Substitutions in a minibinder against ribosomal-protein-alanine N-acetyltransferase

The target was ribosomal-protein-alanine N-acetyltransferase from Actinomycetes.

Target sequence: MTVTLEPLRRAHIPRCVEIERILFVGDGPWSASAFRSELDAGGHYVAAVTEDGALAGYAGLAIAGRQGDWETSVHTIGVDPEFQGRGVGTLLLRALLARADELRAPVFLEVRTDNERAIRLYERHGFDRVGVRRRYYRPSGADAYTMCRPPLGGAEAPDASRAEREEAG

Starting binder sequence: MKEEILGEYGFYEDDEPYIYNQELIKKGDKYFVKVKLIDKKTGKVLKTKKVRFSEEDFNKILYEFNQPRGFLRILKLVKYLLFYFN

Co-folded model of the target and the binder:
């Protein structure tokens, strides 16, 4: 099975909404209007599509700030359950991170504290936990970690946990 | 109505001995941001500030709080309220 990335388009949204409802039950899955608003706001939004035209996954990186001071956030990333465990999530994540690296921007995201698979994926890609939002997801009441990946070749960030991995002195 | 916590965020900086906490609170028609400085080793609350905001300013704070990059806004506001607000 071959999956390729393309820009996320309005035609993908109905399937994105279906996948959202499966993956984020109780956590406020995005509506069609939320996806449309995100596309209209710009940023880097991608779809993972099979040769047969099926949507295997989607992801979006919101970009804010200005030249020399960009900041980014993973606003959503989802993989159709039928396509999980095949590297689609990694492919999507790497596409977002490549864009952030072009901008030399930090990347922020939120993830359920009990989503061990996603947390491990993010940690392998240079994210560290920087905070906890209590009862962030509603109505489930699940907590979220905030995770941050420092900018490529960046100066020491005030909150970047990367500093803890460097030897003192 | 009793105090309603609309958001709660805890964070720390790796090479500092502190944990920071922020709560966004609504009590009737009043809106507050409560911040704490906590000793990382002991869990003792070292400092607390509770500051009332207008509904308009509070809604801006709440909106930014709910963004993934809201961490930057949380960090700035918490440190301001703990260390620079009189």
């Amino acid at each position: 099975m071959t999956v390729t990335l393309e820009p996320l388009r309005r035609a993908h949204i109905p399937r994105c909404v279906e996948i959202e409802r499966i993956l984020f039950v109780g956590d406020g899955p995005w509506s069609a209007s939320a996806f449309r608003s995100e596309l209209d706001a710009g940023g880097h939004y991608v779809a993972a599509v099979t040769e047969d035209g099926a949507l295997a996954g989607y992801a979006g990186l919101a970009i804010a700030g200005r030249q020399g001071d960009w900041e980014t956030s993973v606003h959503t990333i989802g993989v159709d359950p039928e396509f999980q465990g095949r590297g689609v999530g990694t492919l999507l994540l790497r596409a977002l991170l490549a864009r952030a690296d072009e901008l030399r921007a930090p990347v922020f995201l939120e993830v359920r504290t009990d989503n061990e698979r996603a947390i491990r994926l993010y940690e392998r890609h240079g994210f560290d936990r920087v905070g906890v939002r209590r009862r962030y997801y509603r109505p489930s009441g699940a907590d979220a970690y905030t995770m941050c990946r420092p900018p490529l070749g960046g100066a020491e960030a005030p909150d970047a946990s990367r500093a803890e991995r460097e030897e003192a002195g | 109505m009793k105090e309603e916590i609309l958001g709660e965020y805890g964070f720390y900086e790796d090479d500092e001995p502190y944990i920071y906490n922020q709560e966004l609170i609504k009590k009737g028609d009043k809106y507050f941001v409560k911040v704490k400085l906590i000793d990382k080793k002991t869990g003792k609350v070292l400092k607390t500030k509770k500051v009332r905001f207008s509904e308009e300013d509070f809604n801006k704070i709440l909106y930014e709080f709910n963004q993934p990059r809201g961490f930057l806004r949380i960090l700035k506001l918490v440190k301001y309220l703990l260390f620079y607000f009189n």

All structures and binding effects described here were computed, and none was measured.

Candidate 1 carried Y12W and F71Y, and its complex with the target was predicted to be far tighter than the starting design's. On the binder's first strand, Tyr12 had only grazed target Val130. The larger Trp12 lay along the target strand from Arg129 to Val132, hydrogen-bonded to the Arg129 backbone and paired backbones with Val130. In the binder's second helix, Tyr71 stayed against target Phe108 and Val130 but left Asp159. The pose shifted, and binder Arg69 and Arg73 formed salt bridges with target Glu71. Better strand pairing was a plausible cause, though neither substitution was tested alone. This candidate became the incumbent.

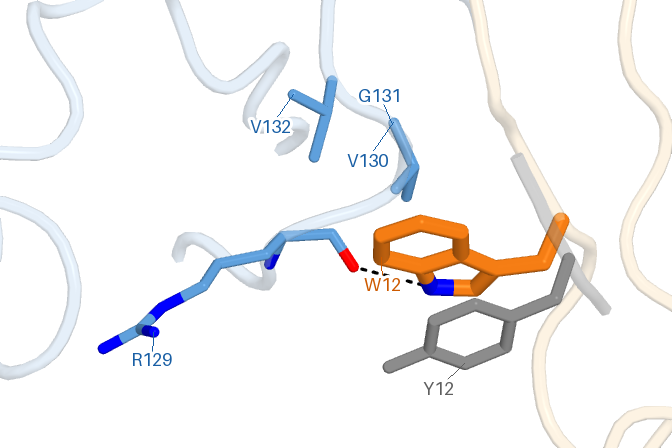
Y12W, with the old side chain in gray, the new one in orange, and target Arg129, Val130, Gly131 and Val132 in blue. Dashes in these pictures mark polar contacts in a single prediction; only those that persist from model to model count as bonds in the text.

Candidate 2, edited by F11M and R69D, was expected to bind more strongly than the incumbent. Binder strand position 11 only brushed target Val130 and Gly131, before and after. In the binder's loop, Asp69 gave up arginine's contact with target Ala64 and salt bridge to Glu71 for light contact with Ser73, His75 and Arg133. The binder resettled, bringing its Pro68 against target His75 and its Tyr71 to target Thr146 and the Val130 backbone, while its Glu8 lost a salt bridge to target Arg134. The new seating may have outweighed the lost charge pairs. Both substitutions were carried forward.

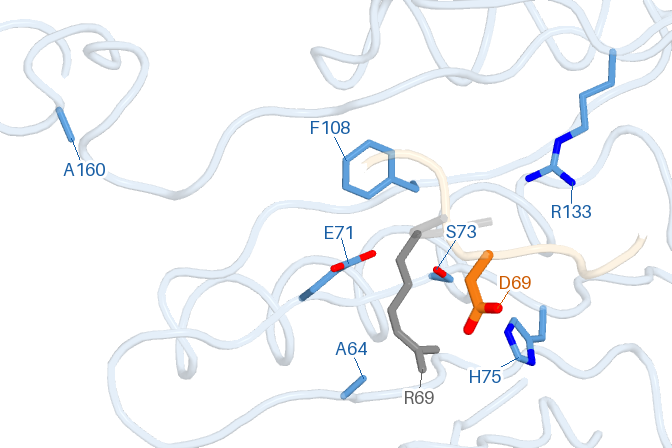
R69D among target residues including Ala64, Glu71, Ser73, His75 and Arg133.

Candidate 3 combined E64I and L72D, and the computed verdict was an impaired binder. Position 64, in the binder's first helix, made no lasting target contact as either residue. In its second helix, Leu72 had rested on target Phe108, whereas Asp72 sat near the like charge of target Glu71. Trading a hydrophobic contact for repulsion was the likelier cause. The incumbent stayed.

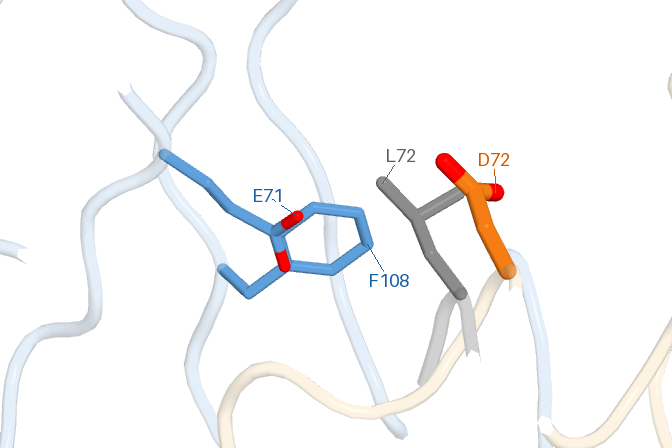
L72D beside target Glu71 and Phe108.

Versus the incumbent, candidate 4, Y9D, was predicted to be by far the weaker binder. Tyr9, on the binder's first strand, had lain against target Val132 and Arg133 and hydrogen-bonded to Thr146. Asp9 kept only the Arg133 contact. A negative charge near that arginine apparently could not replace the ring's reach and surface, and the substitution was dropped.

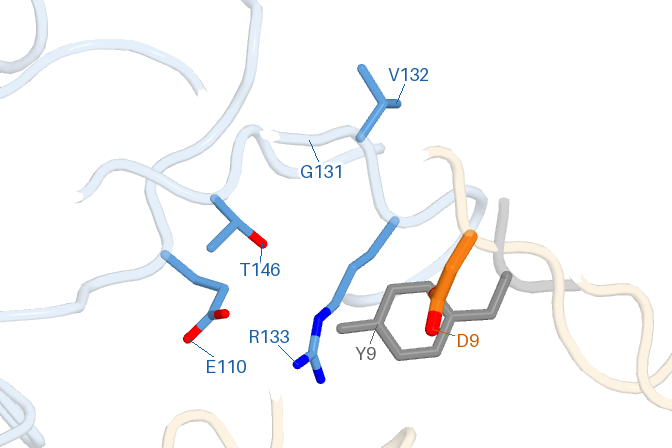
Y9D with target Glu110, Gly131, Val132, Arg133 and Thr146.

In terms of modelled binding, candidate 5, G10L with D69Y, was neither a gain nor a loss. Binder Leu10 kept glycine's backbone pairing with target Val132 and added side-chain contact there. Binder Tyr69 leaned on target Ala64 in place of aspartate's light contacts with Ser73, His75 and Arg133. The substitutions could each have been neutral or could have cancelled, and neither was kept.

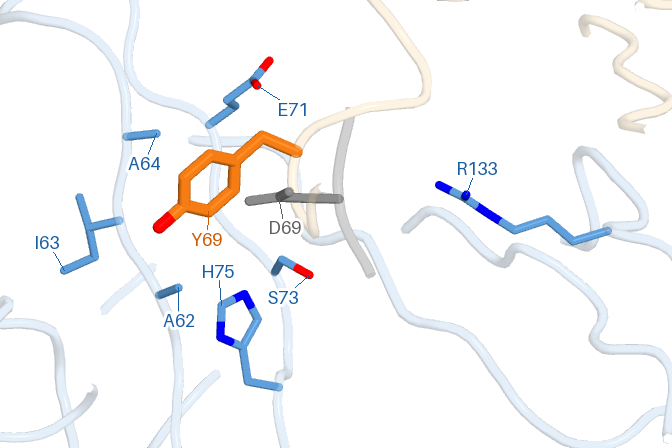
D69Y among target residues including Ala64, Glu71, Ser73, His75 and Arg133.

The complex between the target and candidate 6, F65Y, was predicted to be tighter than the incumbent's. In the binder's first helix, Tyr65 retained phenylalanine's backbone hydrogen bond to target Arg133, settled against that residue and added a hydrogen bond to the Arg134 backbone. The added hydroxyl presumably let the ring anchor to exposed main chain. Elsewhere, binder Asn66 gained a hydrogen bond to target Arg138, and binder Tyr71 lost its bond to target Val130. This became the incumbent.

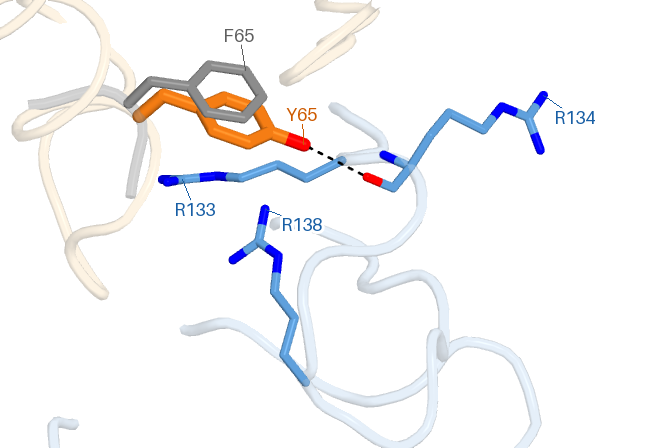
F65Y with target Arg133, Arg134 and Arg138.

With Y9E and W12Y, candidate 7 was expected to bind far less strongly. In the incumbent, these two strand residues together covered target Arg129 through Arg133, with Tyr9 hydrogen-bonding to target Arg133 and Thr146. The variant could not be placed reliably, so its contacts were unknown, and weakened aromatic packing along the strand was only an inference. It was set aside.

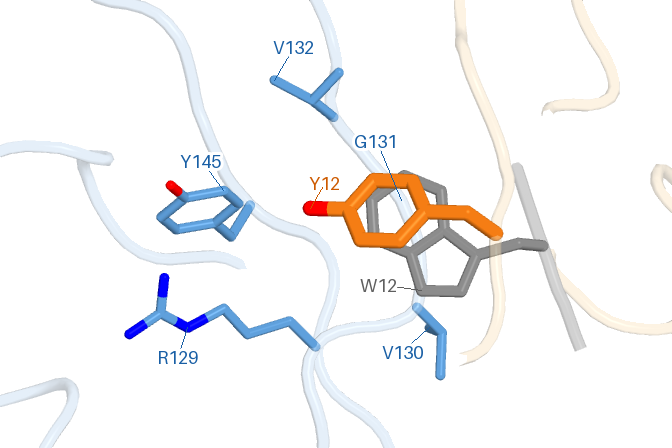
W12Y with target Arg129 through Val132 and Tyr145.

For candidate 8, E8Y, the computed verdict was a severely impaired binder. Glu8, on the binder's first strand, had paired backbones with target Arg134 and lain against it. No dependable pose emerged with tyrosine. An acidic side chain may suit this arginine-rich stretch, although Glu8 made no salt bridge in the incumbent. Glutamate was retained.

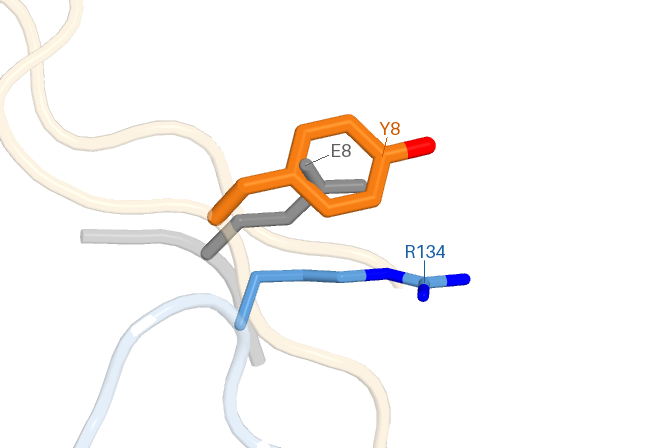
E8Y near target Arg134, with the variant laid onto the earlier design's pose.

Against the incumbent, candidate 9, W12M with Q67M, was modelled as much the weaker binder. Binder Met12 kept the backbone pairing and contact with target Val130 but lost tryptophan's hold on Arg129 and Gly131. In the binder's loop, Met67 kept glutamine's backbone hydrogen bond to target Arg133 but not the one to Tyr136. Either loss could have mattered, and a new backbone bond from binder Leu6 to target Arg138 did not compensate. Neither substitution was kept.

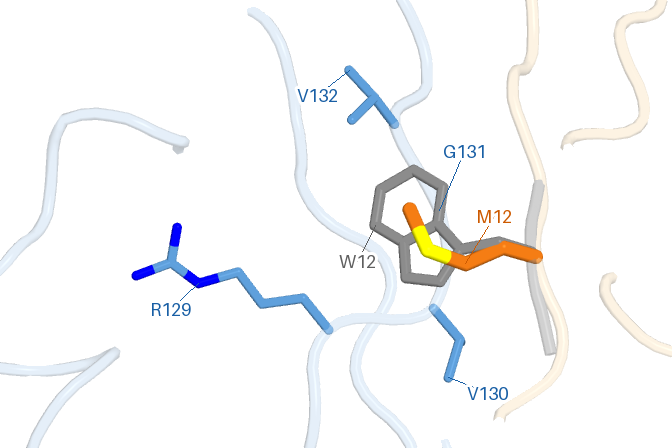
W12M along target Arg129 through Val132.

For predicted binding, candidate 10, D69L, was a step backward. Binder Asp69 had hydrogen-bonded to target His75 and, through its backbone, to Arg133. Leu69 instead rested against target Glu71 and Ser73, a polar patch where its side chain could form no hydrogen bond. The lost bonds probably contributed, though tyrosine had been tolerated here alongside G10L in an earlier background. Aspartate stayed.

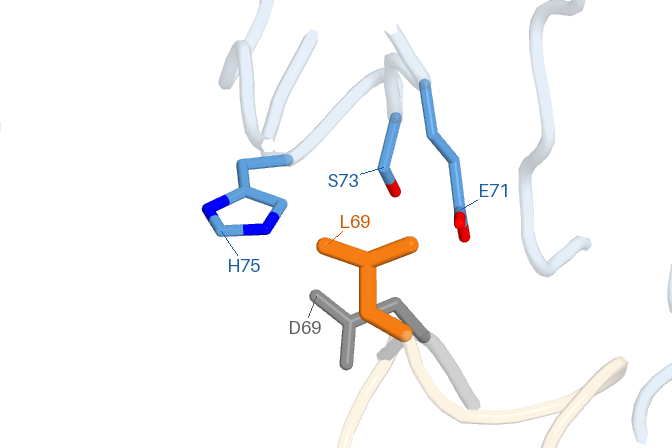
D69L with target Glu71, Ser73 and His75, with the old binder laid onto the new pose.

Candidate 11 carried W12V and D69T, and its complex was computed to be less tight than the incumbent's. The small binder Val12 held target Val130 but no longer reached Arg129 or Gly131. Binder Thr69 exchanged aspartate's hydrogen bonds for contact with target Glu71 and Phe108. The pose moved, breaking the bonds from binder Tyr65 and Asn66 to target Arg134 and Arg138. New packing by binder Tyr65 and Pro68 may have softened the loss. The incumbent stood.

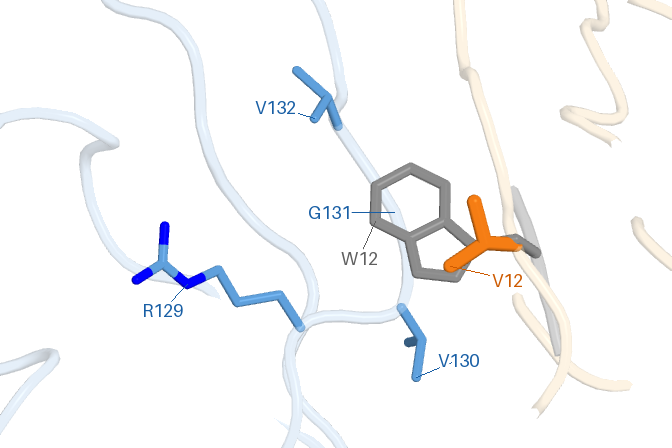
W12V along target Arg129 through Val132.

Edited by E8G and N66D, candidate 12 was expected to bind far less strongly. The substitutions removed the binder side chain lying against target Arg134 and altered the helix residue bonded to target Arg138. Glycine may also have loosened the strand, but without a trustworthy pose the contacts could not explain the result. Both were discarded.

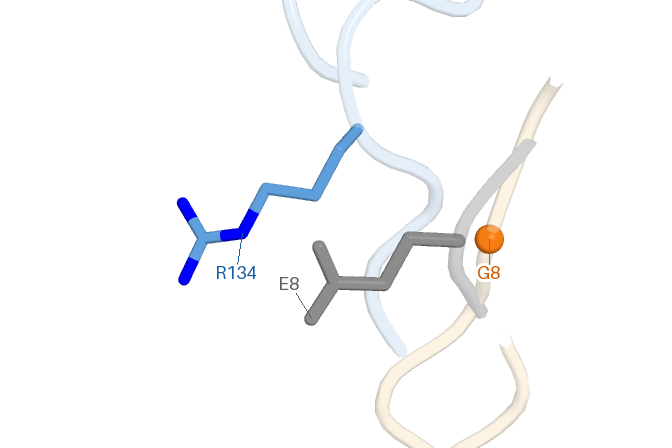
E8G near target Arg134, with the variant superimposed on the earlier design's pose.

Candidate 13 was Y9T, and the predicted verdict was a greatly impaired binder. Binder Thr9 only skimmed target Val132 and Arg133, losing tyrosine's close packing and its hydrogen bonds to Arg133 and Thr146. Binder Asn66 also let go of target Arg138. Threonine suits strands and has a hydroxyl, but it was presumably too short to serve here. Tyrosine was retained.

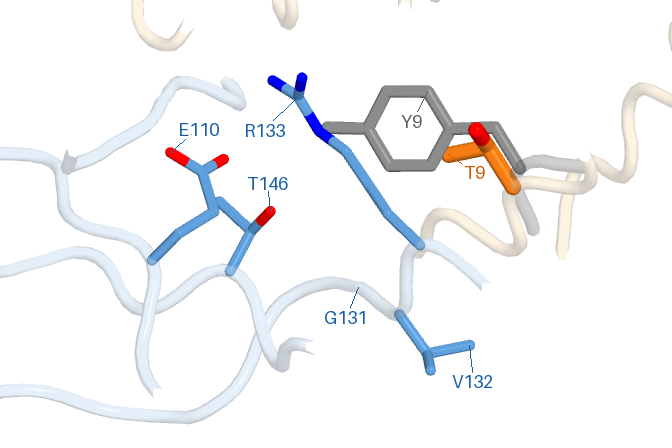
Y9T with target Glu110, Gly131, Val132, Arg133 and Thr146.

Versus the incumbent, candidate 14, W12V with P68H, was predicted to be far weaker. Binder Val12 again held only target Val130. In the binder's loop, His68 kept proline's contact with target His75, reached Trp30 and made a backbone hydrogen bond to Tyr136, while binder Leu6 bonded to target Arg138. These added contacts did not explain why the loss exceeded that of candidate 11, which shared W12V. Proline's rigidity may have mattered. The incumbent stayed.

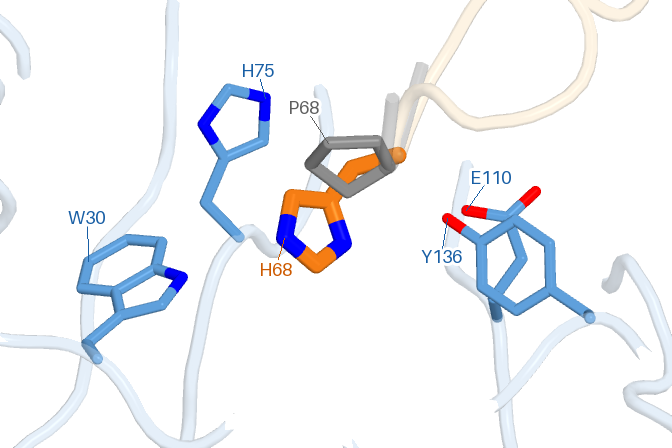
P68H with target Trp30, His75, Glu110 and Tyr136.

In terms of computed binding, candidate 15, M11Y with P68N, was a large step backward. Binder Met11 had made only glancing contact with target Val130 and Gly131, and binder Pro68 had sat against target His75. The variant's placement was too uncertain to read. The result again fitted a role for proline in shaping the loop, but M11Y could equally have been responsible. Neither was carried forward.

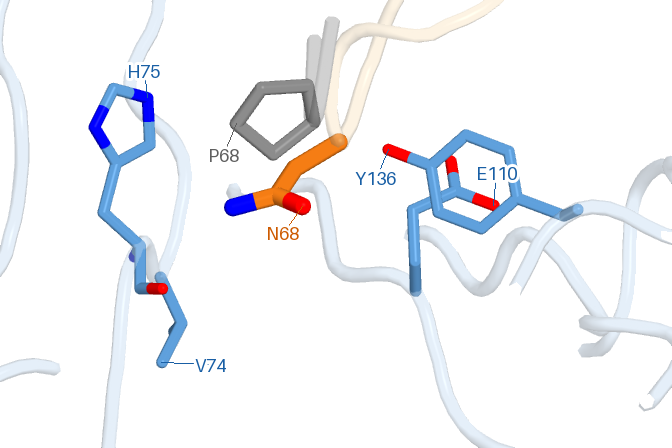
P68N with target Val74, His75, Glu110 and Tyr136, with the variant laid onto the earlier design's pose.

The complex with candidate 16, Y9Q plus Q67M, was modelled as less tight than the incumbent's. Binder Gln9 still touched and hydrogen-bonded to target Arg133 but lost Gly131, Val132 and Thr146. Binder Met67 again lacked the bond to target Tyr136. The loss was milder than with aspartate or threonine at position 9, perhaps because the longer glutamine preserved part of tyrosine's hydrogen bonding. The candidate was not kept.

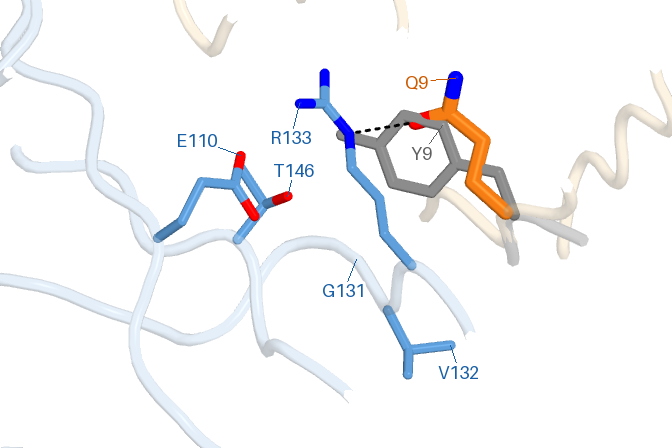
Y9Q with target Glu110, Gly131, Val132, Arg133 and Thr146.

With L6V and E8Q, both on the binder's first strand, candidate 17 was expected to bind far less strongly. Leu6 had scarcely met target Arg138, while Glu8 had paired with target Arg134. No reliable arrangement was found for the variant. Glutamine is close to glutamate in size, which hinted that charge mattered, but L6V confounded the comparison. The incumbent was unchanged.

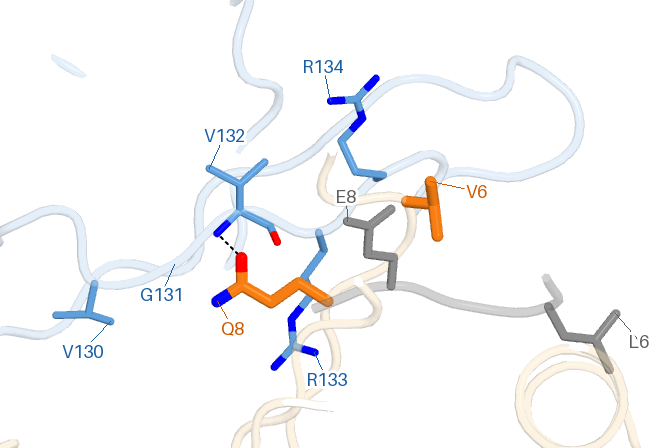
E8Q and L6V with target Val130 through Arg134.

Candidate 18 combined Y65D and Y71L, and the computed verdict was a severely impaired binder. Binder Asp65 kept the backbone bond to target Arg133 and formed a salt bridge with it, but lost the ring's packing and the bond to Arg134. Binder Leu71 still met target Val130 and Thr146 but not Phe108. As the pose shifted, binder Tyr9, Asn66 and Asp69 lost hydrogen bonds, and Asp69 approached the like charge of target Glu71. The salt bridge apparently could not make up for the missing rings, and the candidate was dropped.

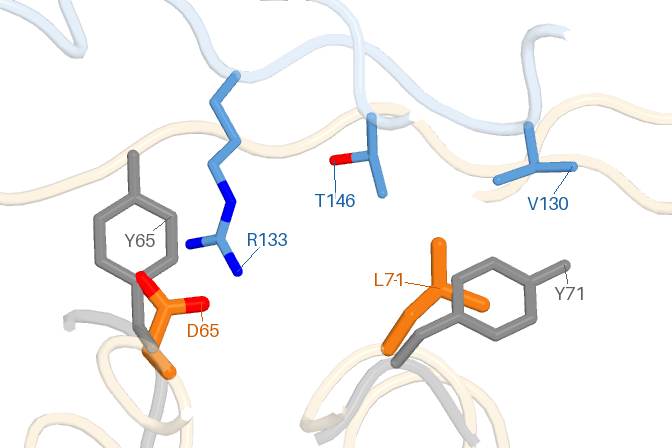
Y71L and Y65D with target Val130, Arg133 and Thr146, with the old binder laid onto the new pose.

The best design overall was candidate 6, carrying F11M, Y12W, F65Y, R69D and F71Y. It was predicted to bind far better than the starting design, and its interface was modelled with confidence.

Final binder sequence: MKEEILGEYGMWEDDEPYIYNQELIKKGDKYFVKVKLIDKKTGKVLKTKKVRFSEEDFNKILYEYNQPDGYLRILKLVKYLLFYFN

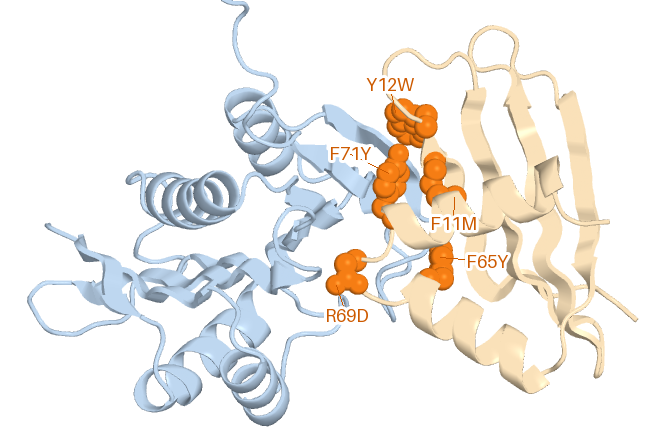
The whole final complex, with the target in pale blue, the binder in pale orange and the side chains that differ from the start as orange spheres.

The predictions favored a binder strand whose positions 8, 10 and 12 paired backbones with target Arg134, Val132 and Val130. Tyrosine at binder position 9 had the firmest support, since its ring covered the target strand and its hydroxyl could reach target Thr146. Glutamate was favored at 8 and tryptophan at 12, although position 12 was never changed alone. Position 10 accepted glycine or, in one paired test, leucine.

Beyond the strand, the predictions favored tyrosine at binder position 65, against target Arg133 and Arg134, and aspartate over leucine at 69, near target His75. Paired substitutions gave more tentative support to binder Asn66 and Gln67 for hydrogen bonds, Pro68 for loop shape, and Tyr71 and Leu72 for covering target Phe108. Binder Arg73 formed a salt bridge with target Glu71 but was never varied. The changes to avoid, on these predictions, were shrinking the aromatic anchors, replacing Glu8 or Pro68, and putting negative charge close to target Glu71. Even beside the target's arginines, an acidic side chain did not stand in for a well-seated tyrosine.